Our target was a BolA family transcriptional regulator from a Planctomycetota bacterium. The site spanned several strands, the neighboring loops and a helical face.

The target sequence: MENQDIAKIITDAISGASCEVTDLTGTADHWGVKVVWSGFAELPLIQQHKKVMEAVRPYMTDGTNEIHAVQISTFSEND

The starting antibody Fv: VH: QVQLQQPGAELVQPGTSVRLSCKASGYTFTDKLLHWVKQRPGQGLEWIGEIYPSTGNTNYNEKFKTKATLTVDKSSSTAYMQLSSLTSEDSAVYYCTRTFEFSFAFGYWGQGTLVTVSA VL: DIQMTQSPASLSASVGETVTITCRASGNIDYFVAWYQQKQGKSPQLLVYNALFLLDGVPSRFSGSESGTQYSLKINSLQPEDFGSYYCQHAYSIPYTFGSGTKLELK

In silico complex, binder last:
């Protein structure tokens, strides 16, 4: 997987979101993900993260195992 | 169930080296970052460094860059840390620990190895 | 390097009380904070990641919070098994650093 593949998985699941992706290890399996979506303003942080977790879970250990770890952050607006 | 097995204790002489082991089970060893953490009695925790078993690539805390060397043996699912030029300041419990799936925090810990550097 | 300033260093409390432990980060860490529990003679165990999220199996009486660079762990209605040491840690960037710890003792 590439950075844009990770971003597309998330933006397909959360319409209108933007996603900044970092490859922590240089091996395309440990990702930092920063998701910005105005709709998060209406959700508690736990529910914001659950939306991102559900989007990536099919690609993790219990799915395709293409993603080995992901560090998720969510914001309702850009910093 | 993820397990990281470490020997309980090592008694070593000053000026020598020691190699600590961490045998992983319950997951695919090459899939996750491993970390090493030092804890001296009555002091807090210090991150020593990390290794990615898939590549052998390492990152070190600058404090430990000349003290510690991290390696892996993929065939035995075992990580190693060598501590060199031992002094009494190296007497501590050393943990191996594995990254968590949804954070780069330390989700799973070995039981620790007590290293005692005796005069 | 980012430092985590943890307080208090020790805390005495009774079963059933509510306690709060705090950490302040010296710089921005985007709420990438973990909390660990360490019982006497045992390894640390992860309780909370990303400031707010409980690991599966951690009782709901534990909760994390964040405000700017300040992060807190709250334990409601203390149980006997909650006594031990607690550490915060940032997981934002290397080097990862820990708070100095809080020893929670039975009063």
């Amino acid at each position: 997987m590439e950075n844009q593949d990770i971003a597309k998985i998330i933006t397909d699941a959360i319409s209108g979101a933007s996603c900044e992706v970092t490859d922590l290890t240089g091996t395309a399996d440990h990702w930092g993900v920063k998701v910005v979506w105005s709709g998060f303003a209406e959700l508690p942080l736990i529910q914001q993260h659950k939306k991102v977790m559900e989007a990536v879970r099919p690609y993790m250990t219990d799915g395709t195992n293409e993603i080995h770890a992901v560090q998720i952050s969510t914001f309702s607006e850009n910093d | 169930q993820v397990q990281l097995q470490q020997p309980g204790a090592e008694l070593v002489q000053p000026g020598t080296s020691v190699r600590l082991s961490c045998k992983a089970s319950g997951y695919t060893f090459t899939d996750k970052l491993l970390h090493w953490v030092k804890q001296r009695p009555g002091q807090g925790l210090e991150w020593i460094g990390e290794i990615y078993p898939s590549t052998g690539n390492t990152n070190y805390n600058e404090k430990f860059k000349t003290k510690a060397t991290l390696t892996v043996d993929k065939s035995s699912s075992t990580a190693y840390m060598q501590l060199s030029s031992l002094t009494s300041e190296d007497s501590a419990v050393y943990y191996c620990t594995r990254t968590f799936e949804f954070s780069f925090a330390f989700g799973y810990w070995g039981q620790g190895t007590l290293v005692t550097v005796s005069a | 390097d980012i430092q985590m300033t943890q307080s208090p260093a020790s805390l005495s409390a009774s079963v059933g009380e509510t306690v709060t432990i705090t950490c302040r980060a010296s710089g921005n860490i985007d709420y990438f904070v973990a909390w660990y529990q360490q019982k006497q003679g045992k390894s640390p165990q992860l309780l909370v990641y990303n400031a707010l999220f409980l690991l599966d199996g951690v009782p709901s009486r534990f909760s994390g919070s964040e405000s700017g660079t300040q992060y807190s762990l709250k334990i409601n209605s203390l149980q006997p098994e909650d006594f031990g040491s607690y550490y915060c840690q940032h997981a934002y960037s290397i080097p990862y650093t820990f708070g100095s710890g809080t020893k929670l003792e039975l009063k």

I'll call binder residues heavy or light, numbered sequentially along each chain; all others are the target's. Every structure and every effect on binding here came from computation, not experiment.

In the starting model, heavy CDR3 paired its backbone with the target strand at V70, the other heavy loops met the target's loops, and the light chain reached the helical face. Each step mutated the best design so far, which I'll call the reference.

Step one was heavy E101L/light F53L. The glutamate had made the backbone pairing with V70, and the phenylalanine had rested against I46 and H49. This variant was predicted to engage the target far less strongly than the reference. It gave no reliable pose, so contacts couldn't explain the drop.

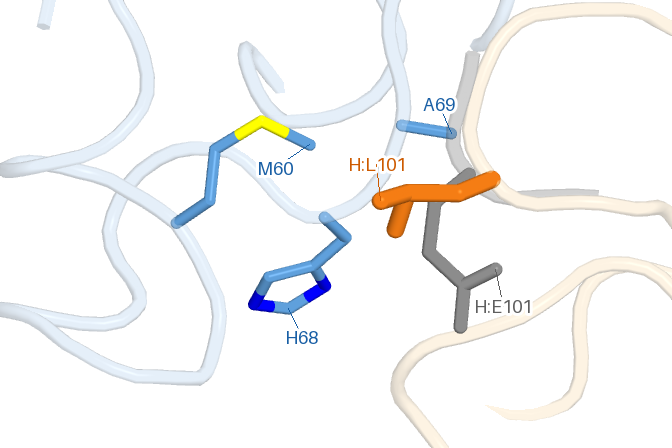
Heavy E101L laid onto the earlier pose near M60, H68 and A69, with the old side chain gray, the new one orange and target residues blue. In every panel, a dashed line is a polar contact in that particular model; only those that persist from model to model count as bonds in the text.

Step two was heavy K32Y/S103V. The lysine had grazed H30, T61 and H68, while the serine had hydrogen-bonded to Q71 and paired with the V70 backbone. Together, the mutations weakened predicted binding. The pose was uncertain, and I couldn't assign the cost to either one.

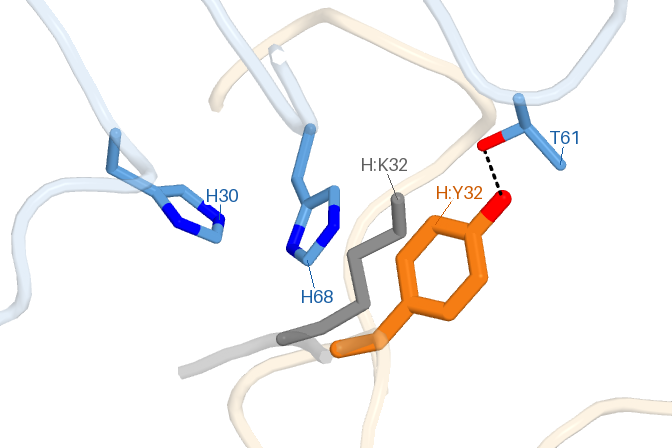
Heavy K32Y beside target H30, T61 and H68.

In step three, heavy D31I/F104S replaced an aspartate that had hydrogen-bonded to N65 and H68, and a ring nestled among L24, H30, W31 and Q71. Here's what that did: it lowered computed affinity. No dependable structure emerged, though a small serine would plausibly leave the ring's space unfilled.

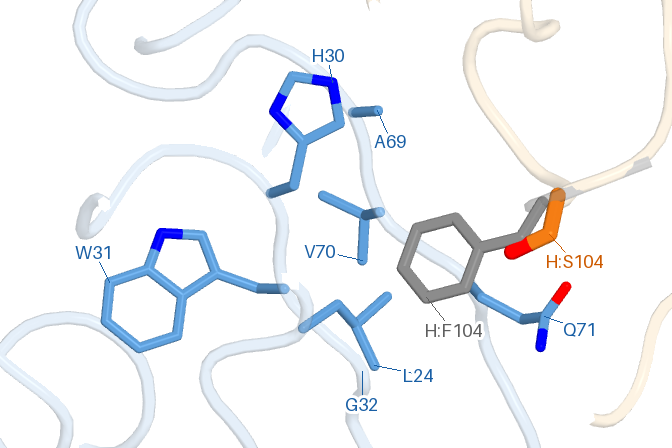
Heavy F104S among target L24, H30, W31 and Q71.

Step four, heavy T99A/light F53L, changed a threonine that had brushed H30 and, again, the ring against I46 and H49. In the prediction, this seemed to hurt binding badly, and the pose was unresolved. Two large losses now shared light F53L, which cast suspicion on it without isolating it.

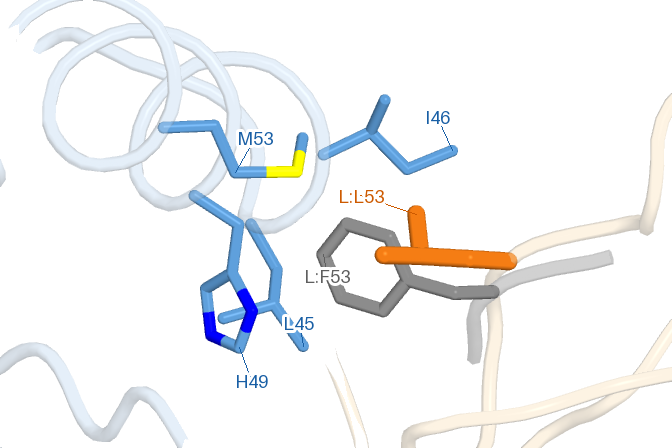
Light F53L facing target L45, I46, H49 and M53.

Step five was heavy L33Y/F100Y. The leucine had leaned on T25 and H30; the phenylalanine had scarcely reached A69. With this pair included, the binder was expected to fall far short of the reference. It couldn't be placed reliably, so crowding by the larger side chains was only a guess.

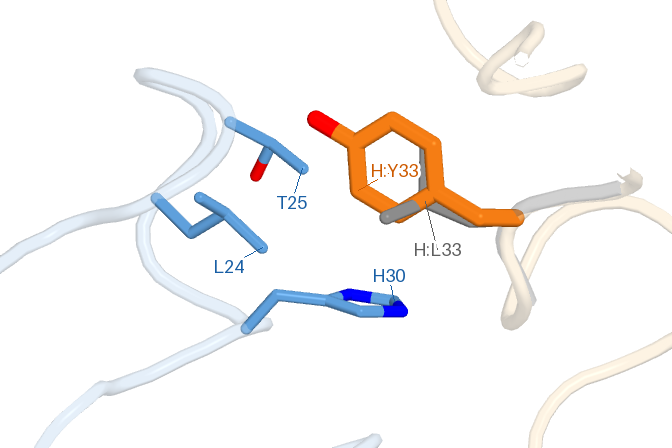
Heavy L33Y overlaid on the earlier pose, near target L24, T25 and H30.

Step six was heavy Y52L/light F32V. The tyrosine had touched T27 and H30 and hydrogen-bonded to D29, and the phenylalanine had covered Q71, I72 and S73. The modelled variant engaged the target much more weakly. There was no trustworthy pose, but trading two rings for smaller side chains may have sacrificed packing.

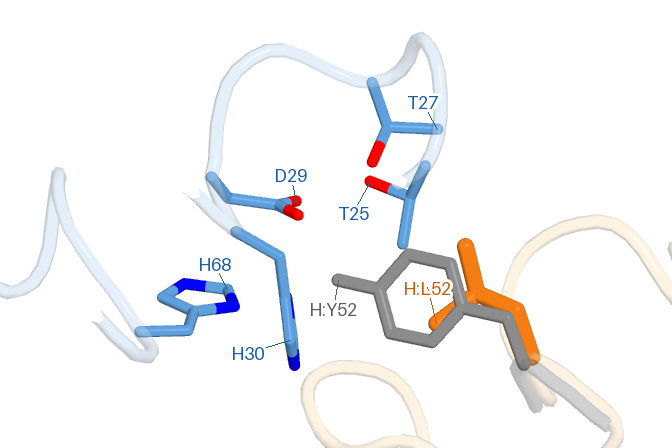
Heavy Y52L placed on the earlier pose, beside target T27, D29 and H30.

Step seven, still from the starting design, was heavy K32Y/light F32H. The lysine had only skimmed H30, T61 and H68, and the phenylalanine had lain across Q71 to S73. This pair greatly strengthened predicted binding and became the reference.

Heavy Y32 now hydrogen-bonded to T61 and sat against H68. Light H32 stayed against Q71 and added a hydrogen bond to S73. Rings carrying polar groups probably suited these partly polar patches, since they could both pack and bond. But heavy K32Y had also appeared in the loss at step two, so its partner mutation mattered, and the credit belonged to the pair.

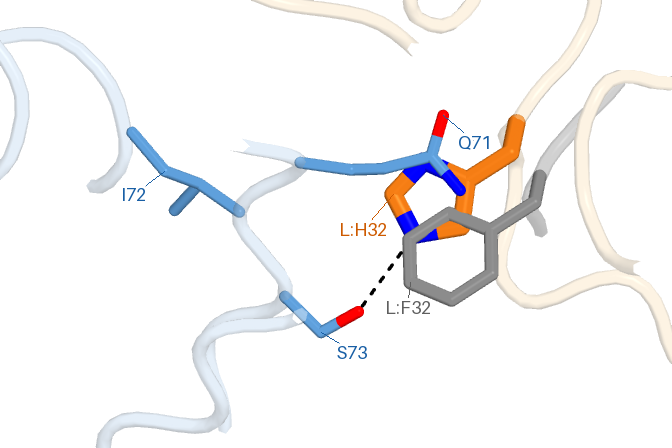
Light F32H alongside target Q71, I72 and S73.

Step eight was heavy E101V/S103D. Both old residues had paired with the V70 backbone, and the serine had also bonded to Q71. What did this do? It raised predicted affinity, and both mutations were carried forward.

The backbone pairing survived, and heavy V101 now met M60. Heavy F104 gained packing against A69 and V70, although both it and heavy residue 103 lost their hydrogen bonds to Q71. Light N50 replaced light Y31 as a bonding partner for H49. Perhaps the added nonpolar contact, including valine against methionine, outweighed the lost bonds.

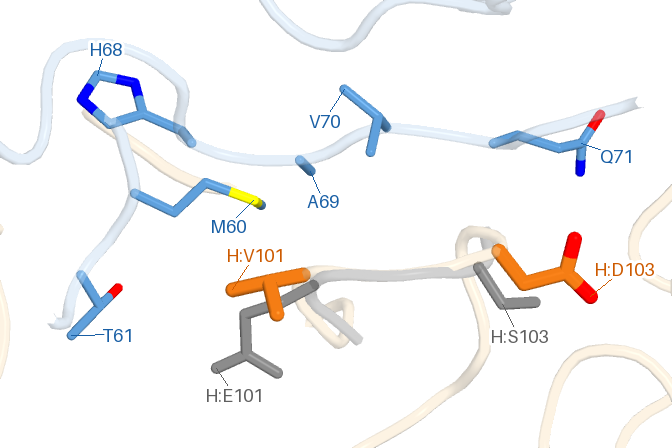
Heavy E101V/S103D near target M60, A69, V70 and Q71.

Step nine was heavy F104L/light D30F. By now that heavy-chain ring touched T25, H30, W31, A69, V70 and Q71, while the aspartate only just reached F75. The change seemed to hurt modelled binding severely. Light F30 did settle against F75, but heavy L104 reached only L24 and Q71, and heavy L33 lost its contact with T27 and backbone bond to H30. The new contact at the edge apparently couldn't repay the losses at the center.

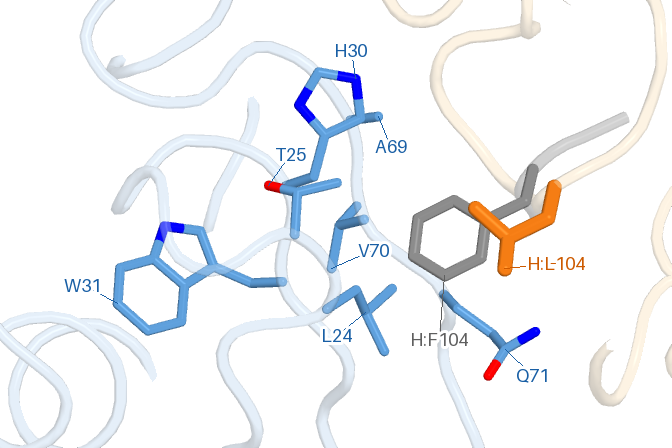
Heavy F104L amid target L24, H30, W31, V70 and Q71.

Step ten, heavy Y52L/D103S, replaced a tyrosine lying against T27 and D29 and an aspartate paired with the V70 backbone. Carrying these, the binder was predicted to underperform the reference. The leucine kept the same neighbors and the hydrogen bonds to Q71 returned, but heavy V101 lost M60 and heavy F104 lost V70. This again suggested that packing mattered more than bonding to Q71, though losing the tyrosine may have contributed.

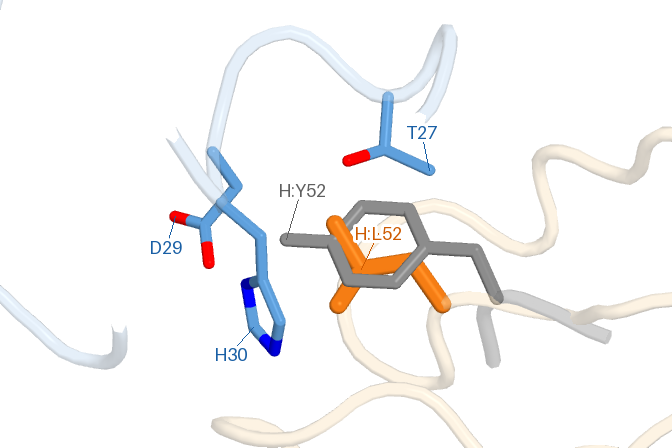
Heavy Y52L next to target T27, D29 and H30.

Step eleven was heavy F104Y/light H32Y. The phenylalanine had sat between the H30 region and the V70 strand; the histidine had touched Q71 and bonded to S73. This variant was computed to engage the target far less strongly, and no clear pose emerged. Either site may have lacked room for tyrosine.

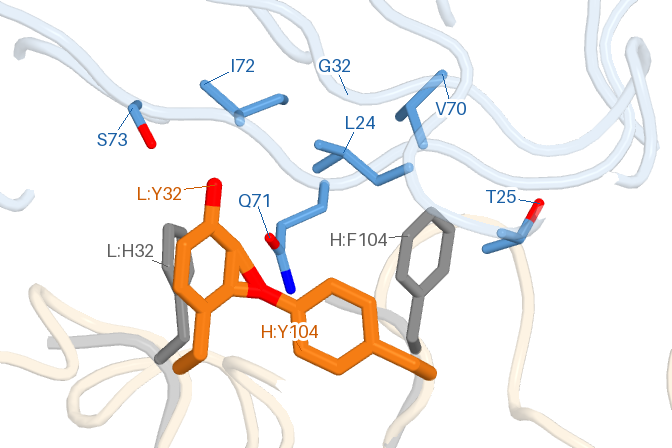
Heavy F104Y/light H32Y superimposed on the earlier pose, near target L24, V70, Q71 and S73.

Step twelve, heavy N59R/F104L, changed an asparagine at the fringe of T25 and that same ring between H30 and V70. The pair sharply weakened predicted binding. The arginine bonded to the L24 backbone and touched T25, but the leucine contacted only L24, and heavy D103 lost its pairing with V70. With two different partners, then, leucine had seemed unable to fill the ring's place.

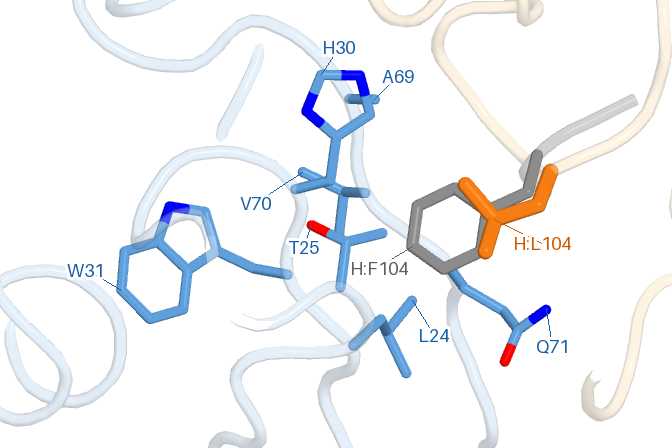
Heavy F104L with target L24, T25, H30, W31 and V70.

Step thirteen was heavy D31E/light Y49A. The aspartate had rested on H68 and hydrogen-bonded to it; the framework tyrosine had made only glancing contact with M53. Here the effect was a steep fall in computed affinity. With no credible pose, the cause stayed open, though the tyrosine might have been supporting nearby binder loops.

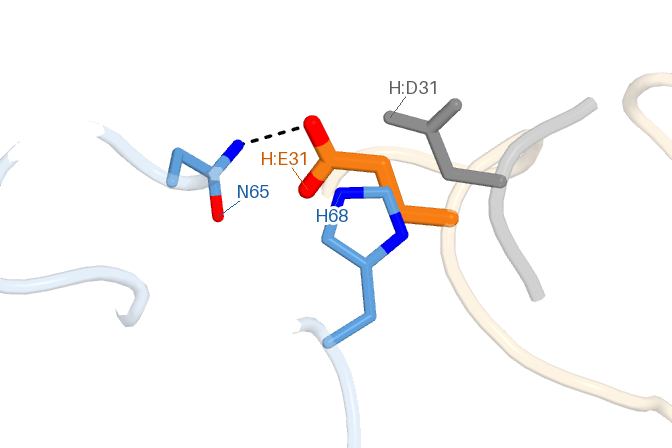
Heavy D31E beside target N65 and H68.

Step fourteen, heavy D31L/light I94L, changed that same aspartate on H68 and an isoleucine with no lasting target contact. This seemed to help predicted binding, and the variant became the reference. Heavy L31 lay against H68 and made a backbone hydrogen bond to H30, while light L94 still made no steady contact. That pointed toward the heavy mutation, perhaps through better seating of its loop, but an indirect light-chain effect remained possible.

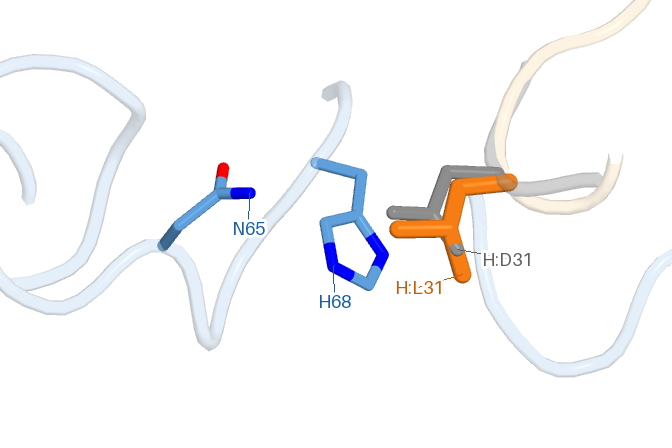
Heavy D31L beside target N65 and H68.

Step fifteen was heavy L33T/light F53I. The leucine had contacted T25, T27 and H30, and the phenylalanine had spread over I46, H49, K50 and M53. With these included, the binder was expected to trail the reference by a wide margin. Its placement was uncertain, but both smaller side chains plausibly covered less surface.

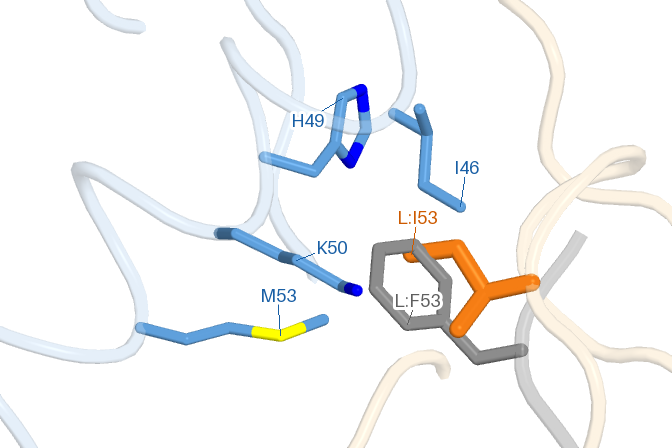
Light F53I facing target I46, H49, K50 and M53.

So the best design came from step fourteen, carrying heavy D31L/K32Y/E101V/S103D and light F32H/I94L. It had a confidently modelled interface and was predicted to bind far better than the start.

Its sequence: VH: QVQLQQPGAELVQPGTSVRLSCKASGYTFTLYLLHWVKQRPGQGLEWIGEIYPSTGNTNYNEKFKTKATLTVDKSSSTAYMQLSSLTSEDSAVYYCTRTFVFDFAFGYWGQGTLVTVSA VL: DIQMTQSPASLSASVGETVTITCRASGNIDYHVAWYQQKQGKSPQLLVYNALFLLDGVPSRFSGSESGTQYSLKINSLQPEDFGSYYCQHAYSLPYTFGSGTKLELK

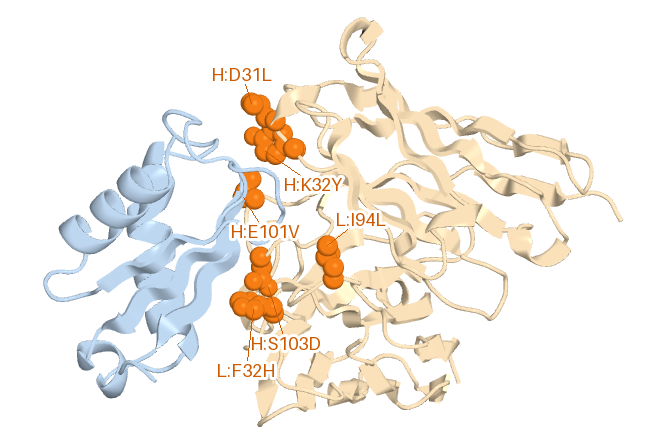
The whole final complex, with the target pale blue, the binder pale orange and side chains that differ from the start as orange spheres.

What did this target want? The predictions favored a heavy CDR3 paired with the V70 backbone through heavy V101 and D103, with hydrophobic packing around it: heavy V101 on M60, heavy F102 among M53, M60, V70 and I72, and heavy F104 between H30 and the strand. On either side, they favored heavy L33 and Y52 against the T27 loop, and the ring of light F53 on the helical face. Near H68, they favored heavy L31 and Y32 in place of charged residues, and at Q71 and S73, the small polar ring of light H32.

They argued against replacing heavy F104 with serine, leucine or even tyrosine, against trading light F53 or heavy Y52 for aliphatic side chains, and against threonine or tyrosine in place of heavy L33. Because the mutations always came in pairs, each single-position preference remained an inference. Overall, the predictions favored keeping the central rings and backbone pairing intact while improving the fit around them.